The target was a phage Cro-like repressor from Lactobacillaceae.

Target sequence: MSFEVNLELIKTVRVKKGMSLTHMAEVLGLPSTDKYSRREKGEYRFRAVEIPAVAKELGIPYEKIFVSSLRKSKKESVSKHIHAQREEAVK

Starting binder: DEEEEEEDEEEEEEEEFDLELLLRILNALAAGDIDGAADAFEQLMRRVSEADIEIILRFIYAILRYLVQQGLASPAEVREFRRRVAAIRAAR

In silico complex, binder last:
Amino acid sequence: MSFEVNLELIKTVRVKKGMSLTHMAEVLGLPSTDKYSRREKGEYRFRAVEIPAVAKELGIPYEKIFVSSLRKSKKESVSKHIHAQREEAVK
Amino acid sequence: DEEEEEEDEEEEEEEEFDLELLLRILNALAAGDIDGAADAFEQLMRRVSEADIEIILRFIYAILRYLVQQGLASPAEVREFRRRVAAIRAAR
């Protein structure tokens, strides 16, 4: 099992709630809106303490802020062309 | 775009070493490797402030609760990690 930050979820929830990039930069204490934008795009990494702050601000449960190999199987219908011979995810 | 990503990425990865350590803690806990998790936590403590440690620990324990609920960690492992954390913090 490995943990990675779920950047797609962070962006989706922020946009859905109508929160600005500037607001998020202020919440994290970043010097510019661009610094937050680059983190959300994956061009820069979040710092360790920024992850729980983002989750808290956006109302994302802490366990959902990561993408892990233990993901919900309902998303396994993405594609059969990926040579699903790997890990044979449980459906 | 004024800033080339190669220099920024290297600097960010070095500055964001604390995120890498946090991920190591979580991965070790999910694997039942309490010794590895404690070692990574000790390294993390050297890189962040006391205020940040409190925030990070609350976050780690929330994830641990989730792991227990999923059957990926046991309450005994949680108790052992808490014990190791307390010892590390007391030793400074």

All structures and binding outcomes here were predicted by computation, and none was measured.

The first mutant combined L26A and A62I on the starting binder, which served as the template (the best design up to that point). L26, in binder helix 1, had rested against target F3 and F66, and A62, in binder helix 3, against target Y62. The model said the pair weakened the interface, and it was dropped. A26 reached only F3, I62 still met Y62, and the binder shifted, bringing its L22 to F66 and its A30 to F3. Shortening the leucine may have left the aromatic rings poorly covered, though the isoleucine could also have contributed.

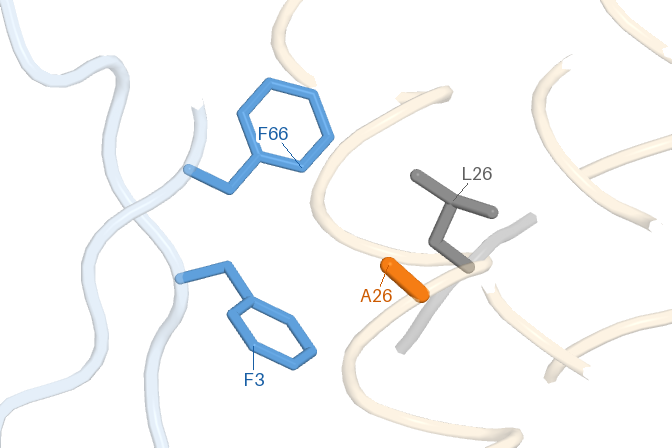
L26A with target F3 and F66, showing the old side chain in gray, the new one in orange and target residues in blue. Dashes in these pictures mark polar contacts in a single prediction; the description keeps to bonds found in a majority of the models.

The next mutant carried D18Q, F59L and L72Y. D18, in helix 1, had formed a salt bridge with target R47 and a hydrogen bond to the backbone of A48. F59, in helix 3, had lain among target I51, P52, Y62, I65 and F66, and the loop residue L72 against target M1 and L70. If tested, this mutant would be expected to come out behind the template, so it was not kept. Q18 only grazed R47 and A48, L59 lost I51 and I65, and Y72 retained just M1. The pose moved, and binder E20 lost its salt bridge to target R45, while binder E15 paired with target R39 close to the like-charged E50. The lost polar bonds were a plausible cost, but no change was isolated.

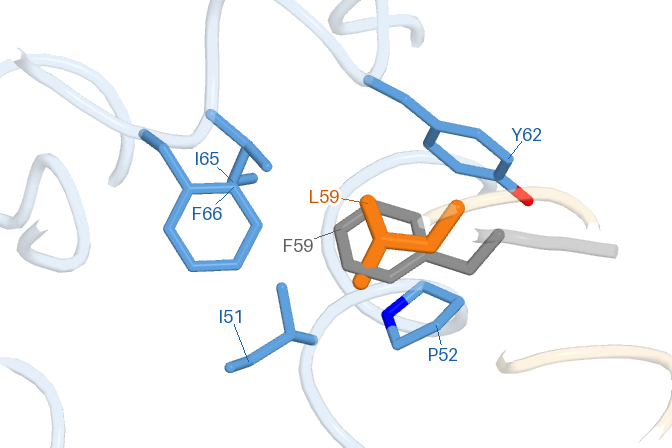
F59L with target I51, P52, Y62, I65 and F66.

F59Y was then made alone, adding a hydroxyl to the ring in that largely nonpolar target pocket. With this change, affinity was predicted to decrease, and phenylalanine stayed. Y59 kept all the old neighbors and also reached target A55, while binder L23 picked up target E4. The hydroxyl showed no hydrogen bond to the target, so the likely penalty was burying a polar group without a partner.

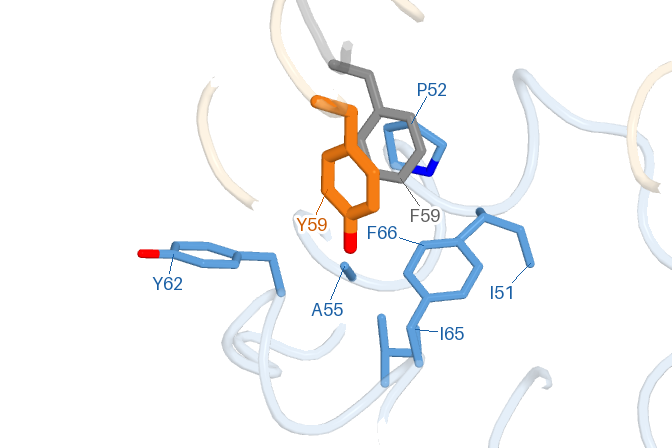
F59Y with target I51, P52, A55, Y62, I65 and F66.

D1N and Y66L came next. D1, at the binder's N-terminus, had made no lasting contact, and Y66, in helix 3, had leaned on target E63. According to the model, the interface was left intact, and the template was retained. N1 remained free, L66 still touched E63, and binder D52 gained a salt bridge to target R47. An aromatic ring seemed unnecessary at binder position 66.

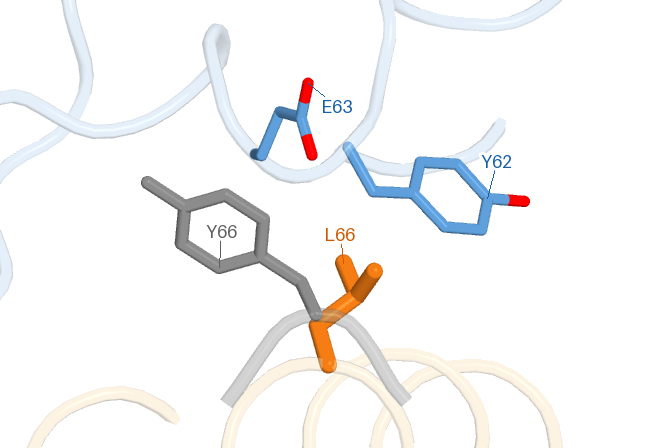
Y66L with target Y62 and E63.

Another mutant joined D1L to I63F and L67Q, both in helix 3. I63 had sat against target F3, Y62, E63 and F66, whereas L67 had only brushed F3 and D1 had been free. In a test, this combination would be expected to finish level with the template, and it was not adopted. F63 held F3, E63 and F66 but lost Y62, and binder L72 left target M1. L1 and Q67 engaged the target no more than their predecessors. Position 63 apparently had room for a larger nonpolar side chain.

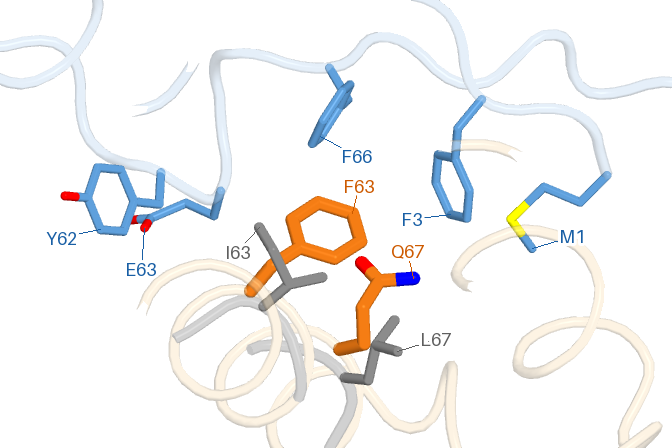
I63F and L67Q with target M1, F3, Y62, E63 and F66.

F59L was also tried with F17V and L72K. F17, in helix 1, had no persistent target contact, while F59 occupied its pocket and L72 touched target M1 and L70. Predicted affinity stayed put, as did the template. V17 remained off the interface, L59 gave up only I65, and K72 kept M1. The binder shifted, and its E15 formed a salt bridge with target R47. Leucine looked an adequate filler for the pocket, which suggested that it had not by itself caused the earlier decline alongside D18Q and L72Y.

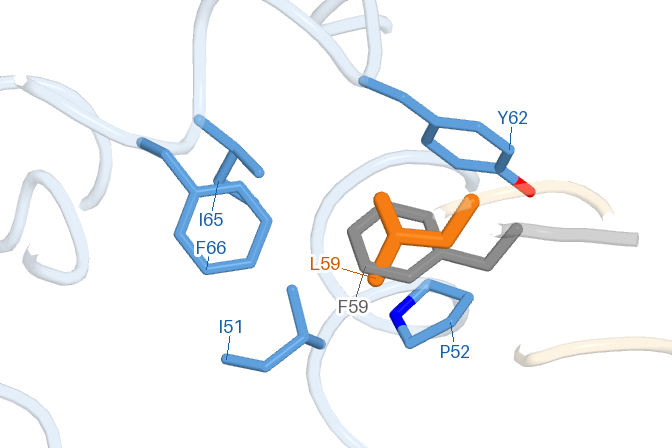
F59L with target I51, P52, Y62, I65 and F66.

E20A and I63Y were made together. E20, in helix 1, had supplied the salt bridge to target R45, and I63 had contacted target F3, Y62, E63 and F66. The model said the interface was greatly weakened, and both were discarded. A20 hardly reached R45, and Y63 retained only F3. Binder A30 gained target F3, and binder L72 lost M1. Since phenylalanine had been tolerated at 63, the tyrosine hydroxyl may have kept the ring from settling against the nonpolar surface, although the missing salt bridge could have shared the blame.

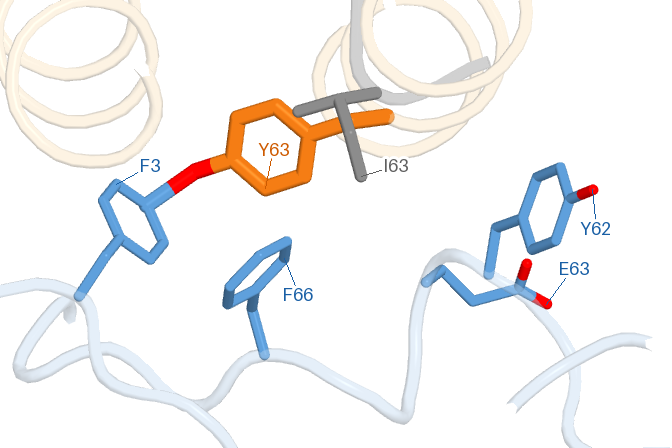
I63Y with target F3, Y62, E63 and F66.

F59V, made alone, put a small branched side chain in place of the ring that had spanned target I51, P52, Y62, I65 and F66. If tested, it would be expected to match the template, which therefore stood. V59 kept P52, Y62 and F66. Binder L23 reached target E4, and binder E15 paired with target R39, near E50. Together with the tyrosine result, this implied that being nonpolar mattered more here than filling the whole pocket.

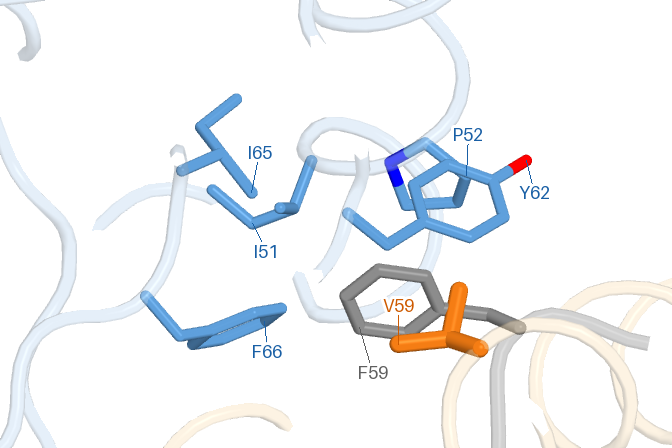
F59V with target I51, P52, Y62, I65 and F66.

The following mutant changed helix 1 with E12Q, E15A and L19Q. E12 had lain against target Y44 and L19 against target F46, while E15 had no stable contact in the template. Affinity was predicted to increase, and this mutant became the template. Q12 stayed on Y44, and A15 lightly touched R45, F46 and R47. Q19 lay against R45 and I51 and formed a hydrogen bond to the backbone of F46. That bond was an attractive explanation, since an amide can satisfy exposed loop backbone as leucine cannot, but the changes were not separated. The gain came despite the loss of the salt bridge between binder E20 and target R45, which therefore seemed dispensable.

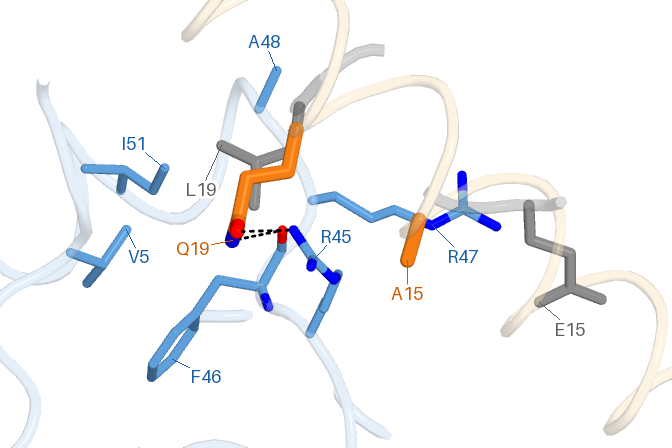
L19Q and E15A with target V5, R45, F46, R47, A48 and I51.

On the new template, L26A and F59Y were combined with I55E. L26 had covered target F3 and F66, F59 had filled its pocket, and I55, in helix 3, had touched target V49 and P52. The model indicated a much weaker interface, and the mutant was set aside. A26 and Y59 kept the same neighbors, while E55 lost V49 and formed a hydrogen bond to target Y62. Binder R58 came near the like-charged target K56, and binder I63 lost Y62. A new charge beside nonpolar residues, less bulk at 26 and the hydroxyl already disfavored at 59 probably added up.

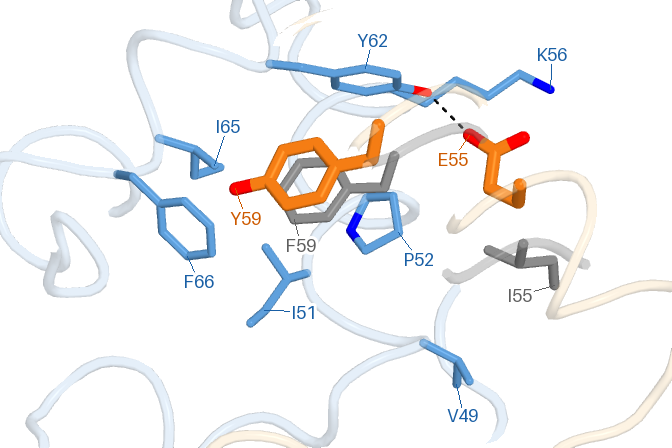
F59Y and I55E with target V49, I51, P52, K56, Y62, I65 and F66.

L26K, I56A and Y66N made up the next mutant. L26 had contacted target F3 and F66, I56 in helix 3 had covered target A48 and V49, and Y66 had met target E63. In a test, it would be expected to fall far behind the template, and it went no further. K26 and N66 held no lasting contacts, and A56 only skimmed V49. The binder moved, its L23 lost F66, and its N27 lost the hydrogen bond to the F3 backbone. A new hydrogen bond from binder D8 to target Y44 evidently did not compensate. Stripping nonpolar surface from both helices was the likely cause, with lysine a particularly poor match for the phenylalanines.

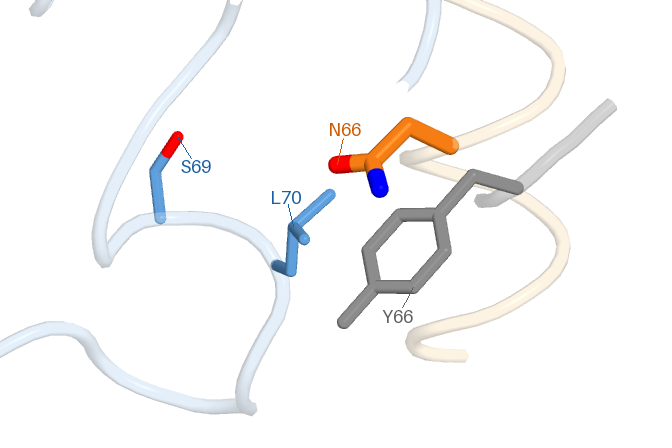
Y66N with target S69 and L70, with the old binder laid onto the new pose.

D18T was then paired with F59L. In this template D18 touched target R47 and A48 without its original polar bonds, and F59 still contacted target I51, P52, Y62, I65 and F66. Predicted affinity rose, and both changes were carried forward. T18 formed a hydrogen bond to the backbone of A48. L59 kept P52, Y62 and F66, and binder I63 lost Y62. Smaller nonpolar residues at 59 had shown no benefit before, so the short threonine and its backbone bond were the likelier source of the gain, though D18T was never tried alone.

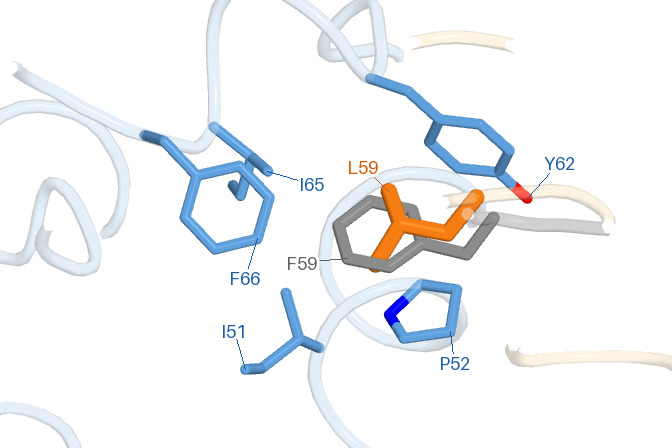
F59L with target I51, P52, Y62, I65 and F66.

Q12S shortened the helix 1 residue lying against target Y44. The model said the interface was preserved, and glutamine remained in the template. S12 still touched Y44, suggesting that this contact did not need a long side chain.

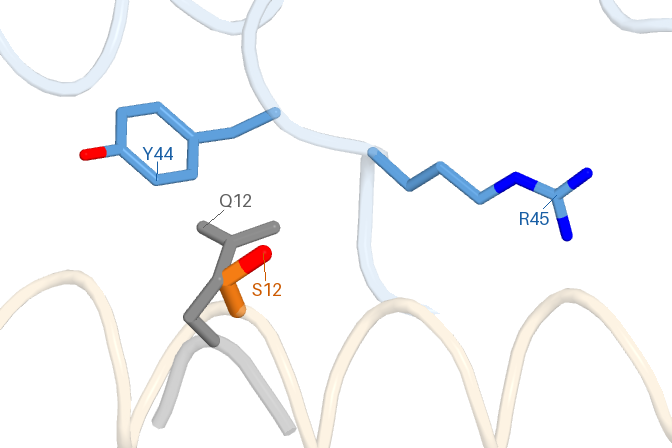
Q12S with target Y44 and R45.

E16R reversed the charge of a helix 1 residue that had rested against target R45. If tested, it would be expected to come out ahead of the template, and it was adopted. R16 made only glancing contact with R45, and nothing new appeared elsewhere. The contacts did not explain the gain, which ran against simple charge pairing. An effect on the very acidic helix itself was possible.

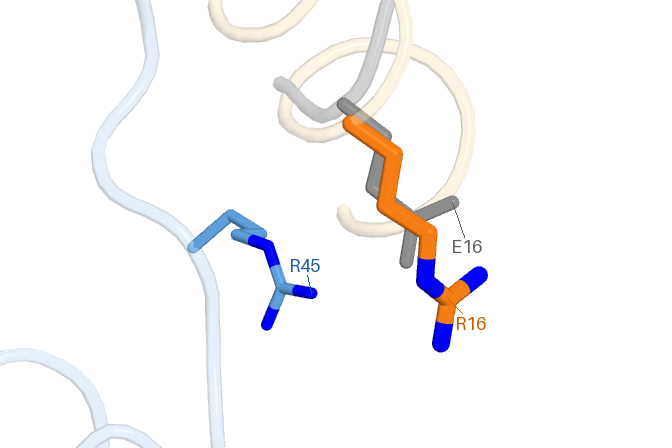
E16R with target R45.

Y66V replaced the binder tyrosine lying against target E63. Affinity was predicted to hold steady, and the change was not kept. V66 maintained the contact, while binder I55 lost target V49. As with leucine, a modest nonpolar side chain seemed sufficient here.

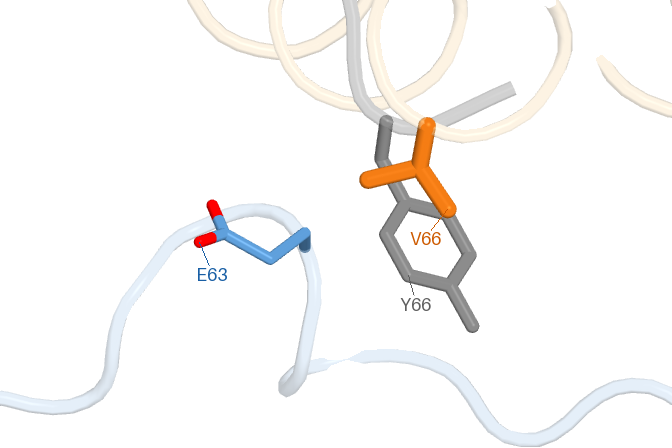
Y66V with target E63.

Q19W and R58W placed a tryptophan on each of the contacting helices. Q19 had touched target R45 and I51 and bonded to the F46 backbone, while R58, in helix 3, had only brushed target Y62. The model said the interface was severely weakened, so the template stayed. W19 kept a hydrogen bond to F46 and spread over V5, R45, R47, A48, I51 and F66, and W58 met P52 and Y62. New polar bonds appeared elsewhere, but binder T18 lost its bond to the A48 backbone, L22 left A48 and A15 left R45. The added bulk may have pried helix 1 from its seat, although the share of each tryptophan was unknown.

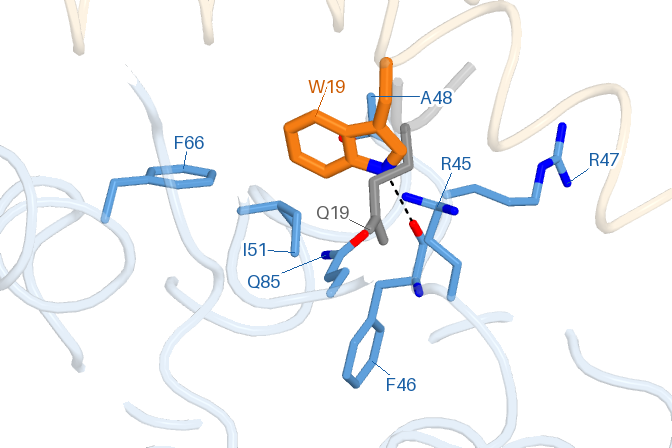
Q19W with target R45, F46, R47, A48, I51, F66 and Q85.

L26Y was combined with L59F, a return to the original residue. L26 had lain against target F3 and F66, and L59 against target P52, Y62 and F66. In a test, this mutant would be expected to trail the template, and it was not taken up. Y26 kept both partners and F59 regained I51 and I65. Among other rearrangements, binder A30 lost target M1, I56 lost V49 and I63 traded E63 for Y62. Two larger rings near target F66 may have crowded the interface, but their effects were not separated.

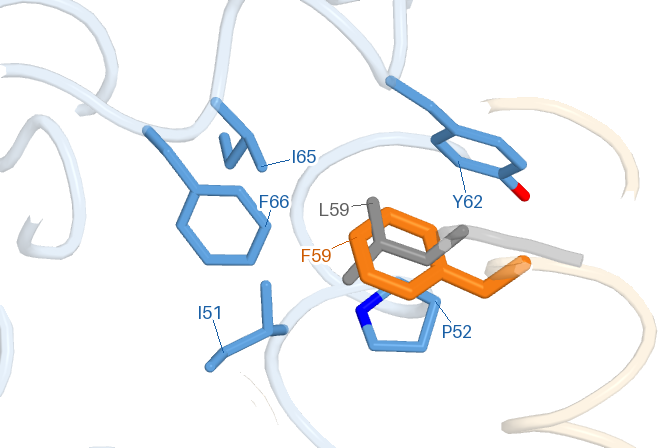
L59F with target I51, P52, Y62, I65 and F66.

The best design overall was the template established by E16R, carrying E12Q, E15A, E16R, D18T, L19Q and F59L. It was predicted to bind far better than the starting binder, with a confidently modelled interface.

Final binder: DEEEEEEDEEEQEEARFTQELLLRILNALAAGDIDGAADAFEQLMRRVSEADIEIILRLIYAILRYLVQQGLASPAEVREFRRRVAAIRAAR

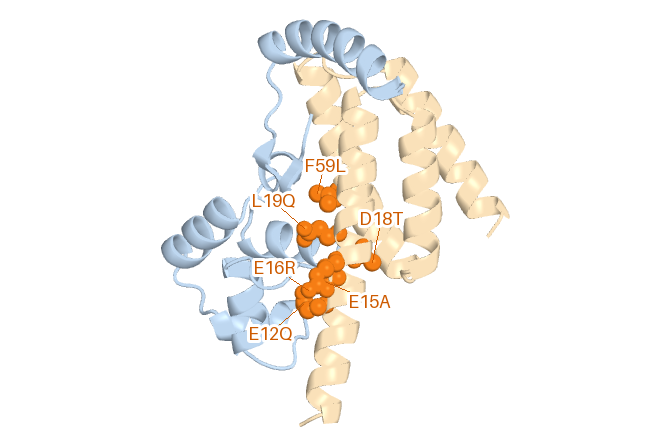
The whole final complex, with the target in pale blue, the binder in pale orange and the side chains that differ from the start as orange spheres.

The predictions favored a nonpolar core built from binder helices 1 and 3. Binder L23, L26 and I63 covered target F3 and F66, L59 met P52, Y62 and F66, and L22, I55 and I56 covered A48, V49 and P52. Leucine was the best-supported choice at 26, since every mutant replacing it was predicted to bind less well, though each carried other changes. Position 59 accepted leucine, valine or phenylalanine, and 63 isoleucine or phenylalanine.

Around that core, the predictions favored neutral polar side chains bonded to the target backbone: binder T18 to A48, Q19 to F46 and the unchanged N27 to F3. Binder D8 and E11 formed salt bridges with target K35 and R39 in the final model but were never varied. Positions 12 and 66 tolerated smaller residues, and arginine was preferred to glutamate at 16 for unclear reasons. The clearest thing to avoid was tyrosine at 59. Evidence from combined changes also argued against tyrosine at 63, charges at 26 or 55, alanine at 56, and tryptophans at 19 and 58, whose extra contacts came with a much weaker predicted interface.